# Fitting a helix to a PadR regulator's mixed surface

How does a small protein cover a greasy patch while also satisfying the charges around it? That is the problem posed by this site on a bacterial protein, the transcription regulator PadR N-terminal domain-containing protein. Its helices present tyrosines and leucines, with a glutamate close by, while a neighboring loop carries lysine and arginine.

The target sequence is: MADNKTPDYTTEQYWSSLANQSLIRFFILKALKDKDLHGYLLIEEVSQLSGEFCKPSESTLYPALNQMLKAGLIQKTASEVKTRKTYRITAEGKIAFKAAAKVWNEVIPKIQRSAIL

The starting design, a 63-residue minibinder, is: GPSMYELARELVRRGLPPDAANVVFDYRFLLFQYESASPEERRRILREIEEGKRELREAIRRS

A model of the two together, with the target as the first chain:
Amino acid sequence: MADNKTPDYTTEQYWSSLANQSLIRFFILKALKDKDLHGYLLIEEVSQLSGEFCKPSESTLYPALNQMLKAGLIQKTASEVKTRKTYRITAEGKIAFKAAAKVWNEVIPKIQRSAIL
Amino acid sequence: GPSMYELARELVRRGLPPDAANVVFDYRFLLFQYESASPEERRRILREIEEGKRELREAIRRS
Repeated sequence: MADNKTPDYTTEQYWSSLANQSLIRFFILKALKDKDLHGYLLIEEVSQLSGEFCKPSESTLYPALNQMLKAGLIQKTASEVKTRKTYRITAEGKIAFKAAAKVWNEVIPKIQRSAIL
Repeated sequence: GPSMYELARELVRRGLPPDAANVVFDYRFLLFQYESASPEERRRILREIEEGKRELREAIRRS
């Protein structure tokens, strides 16, 4: 018995949304691996890195960003001055990035082989 | 004065320069964090929100 809150598990939209939730934190770490970014630019960078597969929205991005801040994987810099805040990957975030990259390198080829229709 | 929601909409309507877009992002993220924070953390976040309001107003003046 479905209601308007029940996902339609037969749609590409449902599976895409689930995959995006799994990948957005990885792309946030990738975007920040070698550079500090303001939040708006972080949105653009995540979209570009994922080939627009991850299209961050407030409902997706803010919870992930908040959790990563609380977990110490990223931090806000007070900005060298002014009032602009940038996001920076931490040492723990770099360790997390390497772990996540290893997992994705292992899993993606297996998914590709299994996704033959 | 005008609400922060209206100020953010005005900035989007004018076409956001990169600095202005970050001000809007930071302000809206602070509002998100406020909604999920404990009462103690809310007091700290409120101070950041007030600073964000000043920055949003300034970004609108510059654009």

All structures and binding outcomes here come from computation, not measurement.

The binder meets the target mainly through its second helix. There, Phe25, Phe29 and Phe32 gather around the target's Tyr62, while Asp19 and Arg28 form salt bridges with the target's Arg84 and Glu58, respectively. Each trial makes substitutions in the best binder so far, called the parent, and is judged against it.

## 1. What does Asn22→Ser/Phe29→Trp do?

Computed binding goes down sharply. In the parent, Asn22 hydrogen-bonds to the target's backbone at Gly39 and Tyr40, and Phe29 rests against target Tyr62, Leu65, Asn66 and Leu69. Serine may be too short and tryptophan too bulky, but the variant cannot be placed reliably enough to tell.

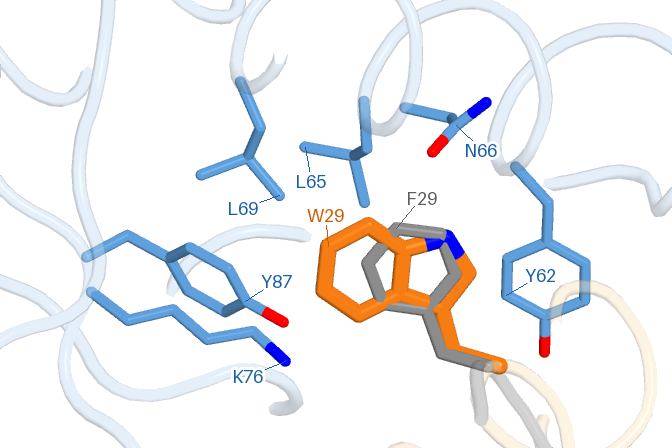
Phe29→Trp, with the old side chain gray, the new one orange, and target residues including Tyr62, Leu65 and Leu69 blue. Dashes in these pictures mark polar contacts in a single prediction; some don't hold up in repeat predictions, and the text doesn't count them.

## 2. How does Ala21→Arg/Phe25→Ala/Phe32→Ile fare?

Predicted binding falls steeply, leaving no trustworthy model of the complex. The parent's Phe25 nestles among target Gly39, Ile43, Leu61, Tyr62, Leu65 and Tyr87, a space alanine would leave largely empty. Crowding target Tyr40 with arginine and removing the Phe32 ring could add to the cost.

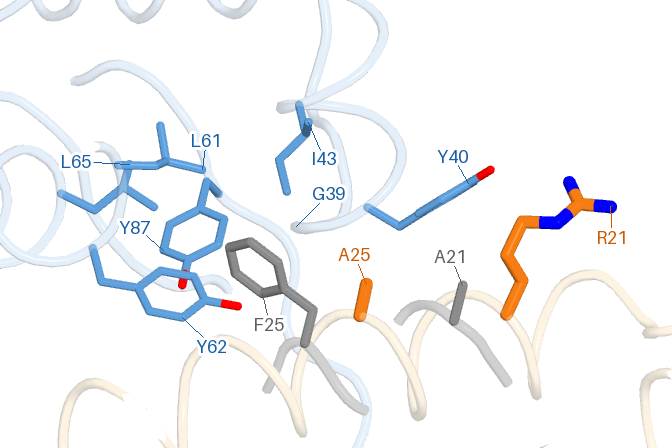
Phe25→Ala and Ala21→Arg near target Tyr40, Ile43, Leu61 and Tyr62.

## 3. What follows from Asp19→Asn/Phe29→Ser?

There is a large drop in computed binding. The variant's position is uncertain, but neutral asparagine cannot keep the salt bridge to target Arg84, and serine offers little to target Leu65 and Leu69. Either loss could be responsible.

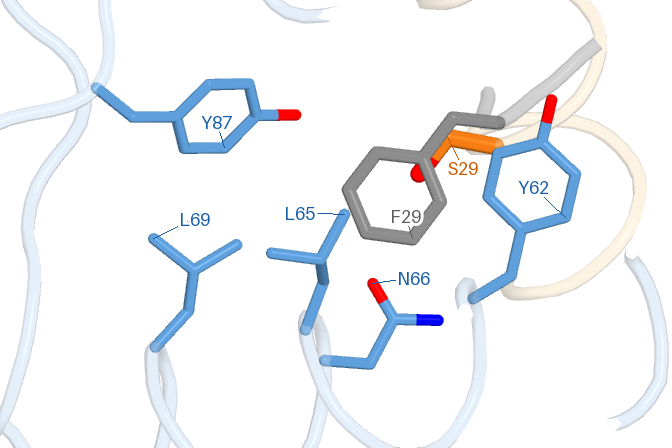
Phe29→Ser beside target Tyr62, Leu65, Asn66 and Leu69.

## 4. Does Asp19→Glu/Asn22→His/Glu55→Asn change the prediction?

Computed binding holds about level, and the parent stays. Glu19 keeps the salt bridge to target Arg84 and adds a hydrogen bond to Thr83. His22 trades asparagine's backbone hydrogen bonds for broader contact with target His38, Tyr40, Leu41 and Arg84, while Asn55 still touches target Thr83. The gains and losses may cancel.

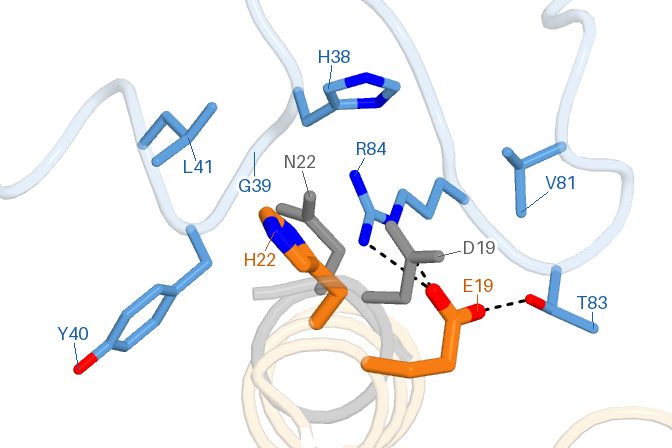
Asn22→His and Asp19→Glu with target His38, Tyr40, Thr83 and Arg84.

## 5. What happens with Asn22→His/Leu56→Val?

Computed binding goes up, and this variant becomes the parent. His22 leans on target His38 without the old backbone hydrogen bonds. On the binder's third helix, Val56 meets target Thr83, where leucine made no lasting contact, and Glu55 now reaches target Lys82. A closer fit to that loop may explain the gain, though neither substitution is tested alone.

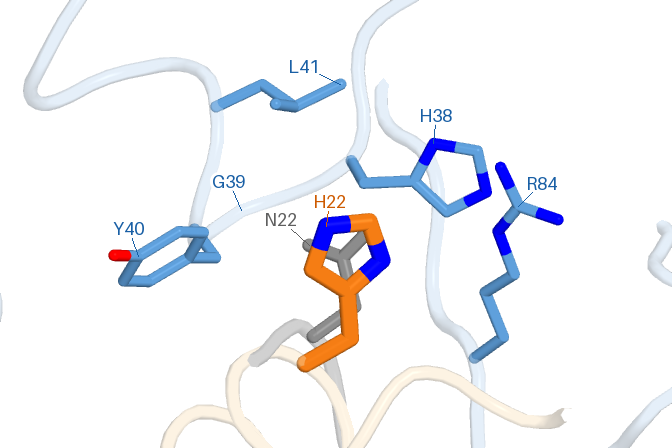
Asn22→His beside target His38, Gly39 and Tyr40.

## 6. Where does Pro18→Gln/Asp26→Phe/Gly52→Ser lead?

Modelled binding drops far below the parent's, with no dependable placement. The parent's Asp26 hydrogen-bonds to the backbone of target Lys85, which a phenylalanine side chain cannot do. Pro18 and Gly52 lie by target Val81 and Thr83, so all three substitutions could disturb the fit to the same loop.

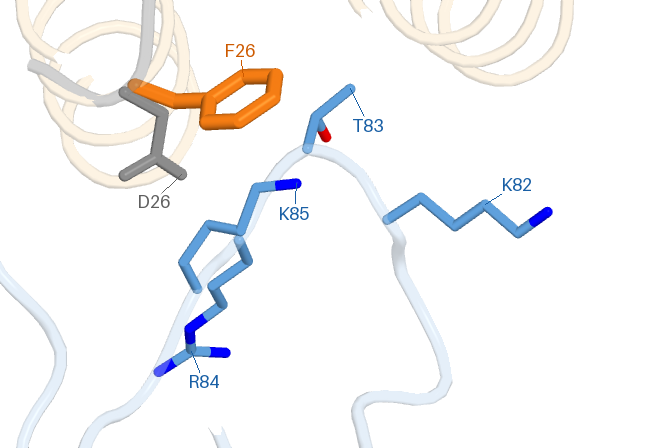
Asp26→Phe, laid onto the earlier design's pose, with the target's Lys82 through Lys85.

## 7. What is the effect of Phe32→Asp/Glu55→Asp/Val56→Ile?

Computed binding goes down a long way. Phe32 covers target Tyr62, Pro63 and Asn66 in the parent, and aspartate would put a charge where that ring sat. The other substitutions alter side chains facing target Lys82 and Thr83. Without a reliable structure, the cause remains open.

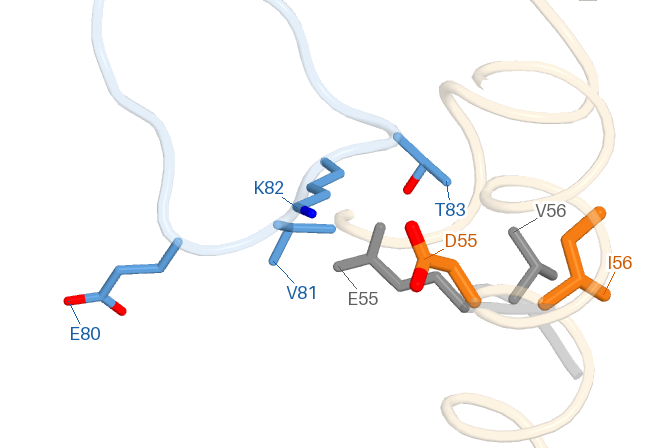
Glu55→Asp and Val56→Ile, overlaid on the earlier design's pose, near target Lys82 and Thr83.

## 8. How does Phe25→Asn/Glu55→Ile compare?

It is predicted to bind much more weakly, and its docking is unclear. Small, polar asparagine seems a poor substitute for a ring lying against target Ile43, Leu61 and Leu65. Isoleucine also removes a negative charge beside target Lys82.

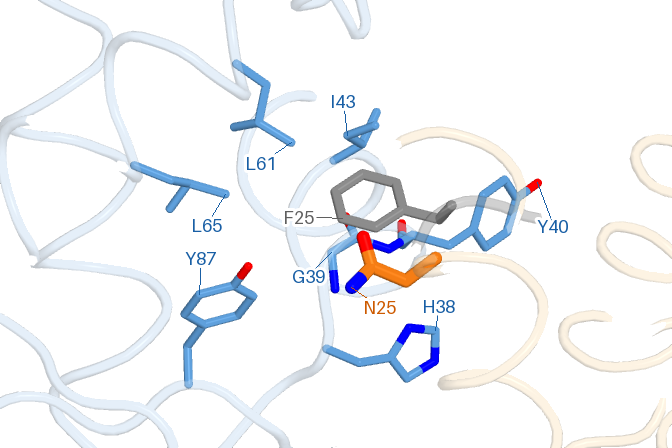
Phe25→Asn among target Tyr40, Ile43, Leu61 and Leu65.

## 9. What comes of His22→Asn/Asp26→Pro?

Computed binding falls heavily, and no convincing complex emerges. Asparagine was accommodated at position 22 in the starting design, so suspicion rests more on proline. It removes the side chain that hydrogen-bonds to target Lys85 and, lacking a backbone NH, may distort the binder's main contact helix.

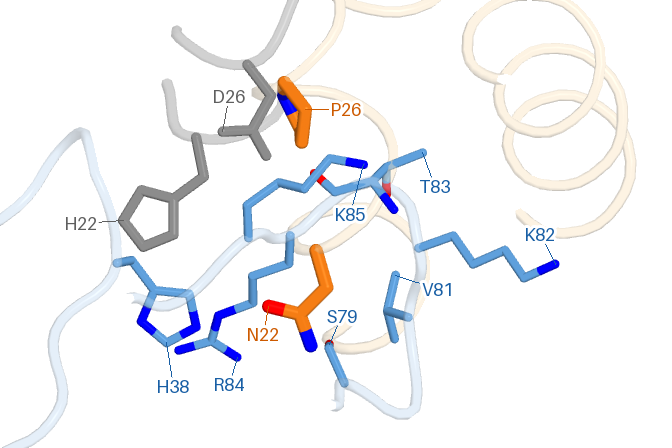
His22→Asn and Asp26→Pro, superposed on the earlier design's pose, with target His38, Arg84 and Lys85.

## 10. Does Pro18→Glu/His22→Tyr make a difference?

Predicted binding goes up, and both substitutions pass into the new parent. Tyr22 spreads across target His38, Tyr40, Leu41 and Arg84, where histidine touched only His38. That wider coverage plausibly outweighs the contacts lost between Pro18 and target Val81, and between Asp26 and target Lys85. Glu18 itself finds no steady partner.

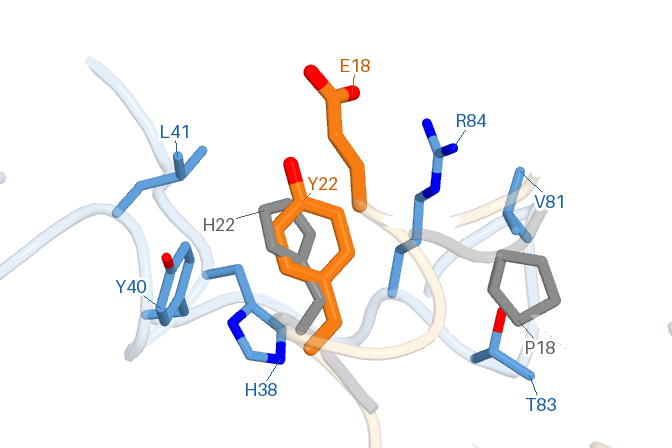
His22→Tyr and Pro18→Glu with target His38, Tyr40, Leu41, Val81 and Arg84.

## 11. What does Tyr22→His/Arg28→Gly/Arg62→Ala do?

Computed binding goes down. His22 keeps tyrosine's neighbors, and binder position 62 has no regular target contact before or after. The likeliest cause is Gly28, which gives up the salt bridge to target Glu58, only grazes Tyr62, and may loosen the binder's helix.

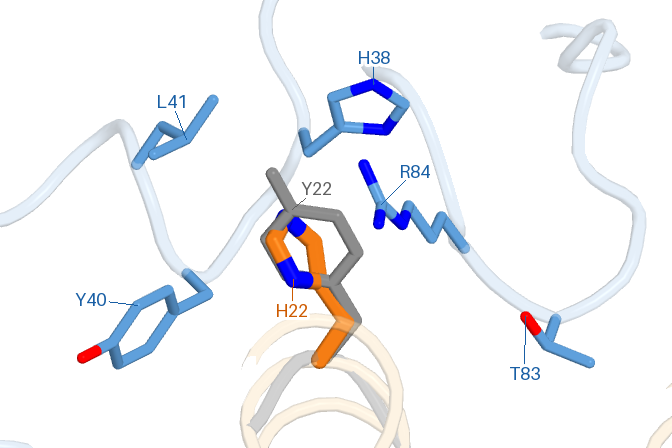
Tyr22→His against target His38, Tyr40, Leu41 and Arg84.

## 12. How does Phe25→Val/Phe32→Leu fare?

The loss in predicted binding is large, and the binder's placement becomes uncertain. Both replacements remain hydrophobic, but each removes a ring that lay against target Tyr62. This suggests that size and shape matter as well as greasiness at one or both positions.

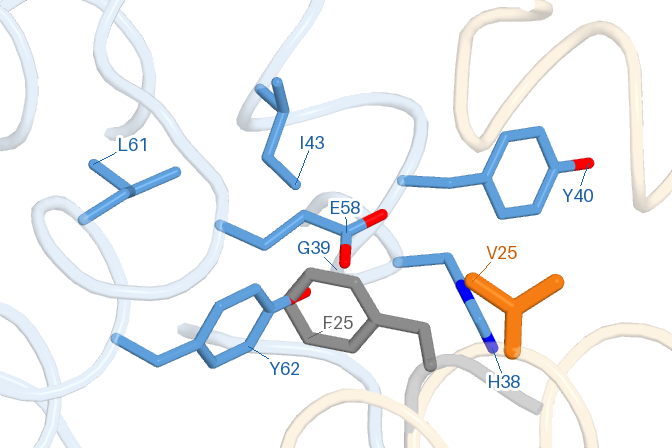
Phe25→Val among target Tyr40, Ile43, Leu61 and Tyr62.

## 13. What happens with Tyr22→Gly/Phe29→Tyr?

Computed binding goes down markedly. Gly22 merely brushes the surface that tyrosine covered. Tyr29 gains hydrogen bonds to target Asn66 but loses touch with Leu69. New polar contacts, including a salt bridge from Glu18 to target Arg84, apparently cannot repay the lost packing.

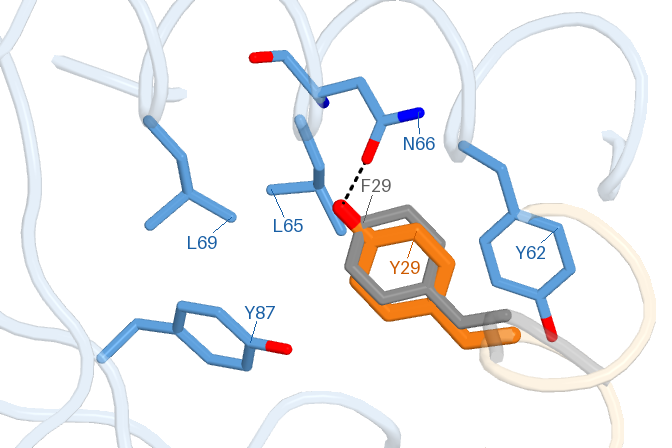
Phe29→Tyr beside target Tyr62, Leu65, Asn66 and Leu69.

## 14. What follows from Arg28→Asp/Phe29→Leu?

Modelled binding ends up far lower. Asp28 cannot pair with the target's likewise negative Glu58, and Leu29 retains target Tyr62 but no longer reaches Leu65, Asn66 or Leu69. The hydrogen bond from Phe25's backbone to target Tyr62 also disappears. Both substitutions probably contribute.

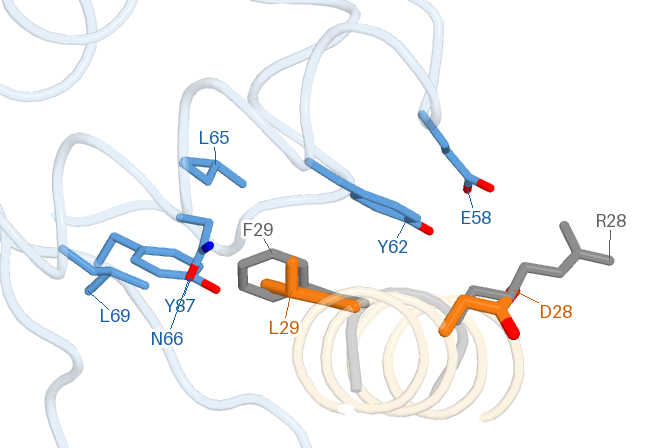
Phe29→Leu and Arg28→Asp with target Glu58, Tyr62, Leu65 and Leu69.

## 15. How does Asp26→Glu/Glu55→Arg compare?

Computed binding declines. The longer Glu26 exchanges a hydrogen bond with target His38 for one with Tyr87, and also touches Lys85. Arg55 stays against target Lys82 but brings positive charge close to Lys85. Repulsion is a reasonable explanation, though the shift at position 26 may matter too.

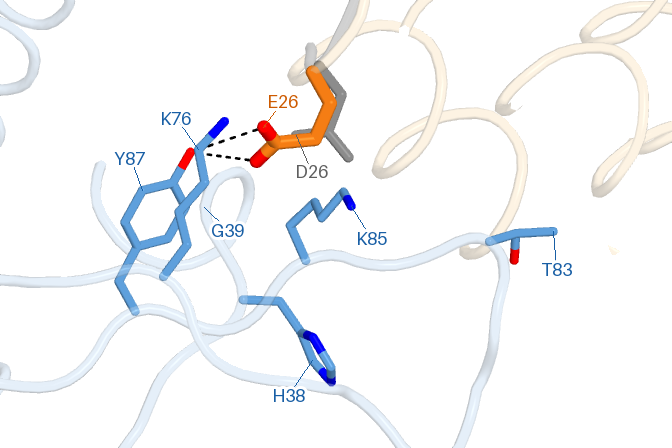
Asp26→Glu near target His38, Lys85 and Tyr87.

## 16. What is the effect of Asp19→Thr/Phe25→Tyr?

Predicted binding goes down steeply. Thr19 loses the salt bridge to target Arg84. Tyr25 loses contact with target Ile43, Glu58 and Leu65, along with its backbone hydrogen bond to Tyr62. The added hydroxyl may keep the ring from seating, but its cost cannot be separated from that of the missing charge.

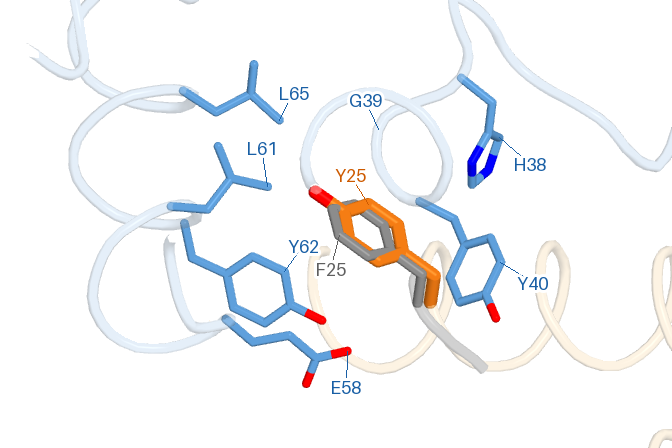
Phe25→Tyr among target Tyr40, Leu61, Tyr62 and Leu65.

## 17. Where does Ser3→Asp/Tyr22→His/Glu55→Asn lead?

Computed binding goes up, making this the parent. His22 preserves tyrosine's contacts and adds a hydrogen bond to target Arg84, while Asp26 regains the backbone of target Lys85. Asn55 remains by target Lys82, and Asp3, in a binder loop, makes no consistent contact. The hydrogen bonds may help, but Tyr22→His also featured in the decline of trial 11, so histidine cannot simply take the credit.

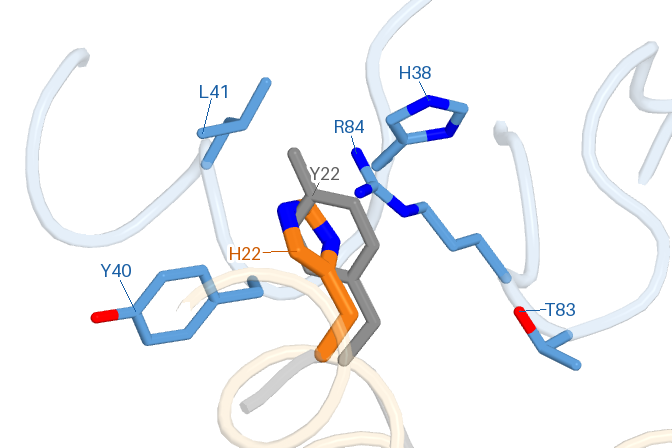
Tyr22→His with target His38, Tyr40, Leu41, Thr83 and Arg84.

## 18. What comes of Glu18→Asp/Asp19→His/His22→Asn?

Computed binding drops sharply. His19 touches target Arg84 without a salt bridge. Asn22 hydrogen-bonds to target His38 and the nearby backbone, but loses the hydrogen bond to Arg84 and the contact with Leu41. Asp18 has no steady partner. A weaker hold on the target's Arg84 is the plausible common thread.

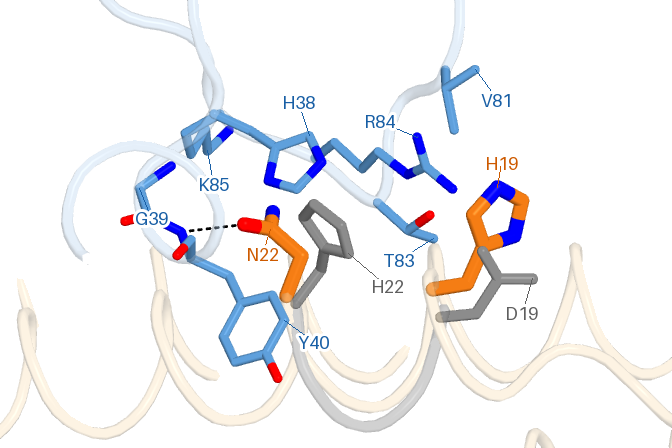
His22→Asn and Asp19→His near target His38, Gly39, Tyr40 and Arg84.

## What this target wants

The best design overall comes from trial 17, and its sequence is: GPDMYELARELVRRGLPEDAAHVVFDYRFLLFQYESASPEERRRILREIEEGKRNVREAIRRS

It differs from the start by Ser3→Asp/Pro18→Glu/Asn22→His/Glu55→Asn/Leu56→Val. Its predicted binding is far stronger, and its interface is modelled with confidence.

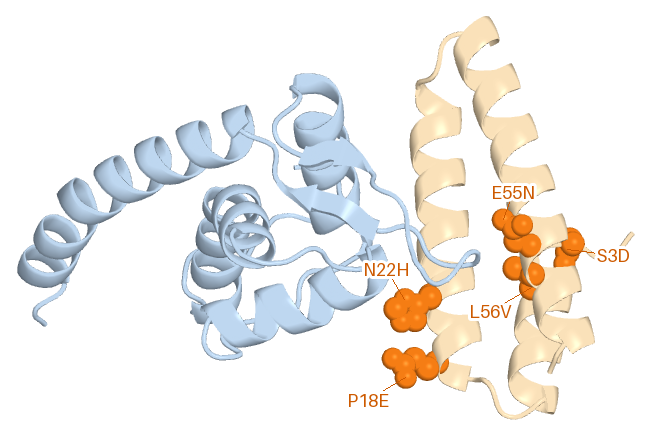
The final complex, with the target pale blue, the binder pale orange, and side chains that differ from the start as orange spheres.

The predictions favor phenylalanines at binder positions 25, 29 and 32, lined up on one helical face around the target's Tyr62. Every variant that replaces one scores far lower, whether the newcomer is smaller, aliphatic, polar or another aromatic. These substitutions always come with others, so the pattern is firmer than any single attribution.

Around those rings, the models prefer complementary charges: an acid at position 19 for target Arg84, and arginine at 28 for target Glu58. The final binder's Glu48 also pairs with target Lys76 and Lys85, and its Gln33 hydrogen-bonds to target Asn66, though neither is varied. The higher-ranked designs have histidine or tyrosine at 22 beside target His38, keep aspartate at 26 for hydrogen bonding, and carry valine at 56 near target Thr83.

What the predictions discourage is glycine or proline at contact positions in the second helix, loss of the salt bridges at 19 and 28, and added positive charge facing the target's basic loop. New hydrogen bonds appear most useful when the hydrophobic packing and those charge pairs stay in place.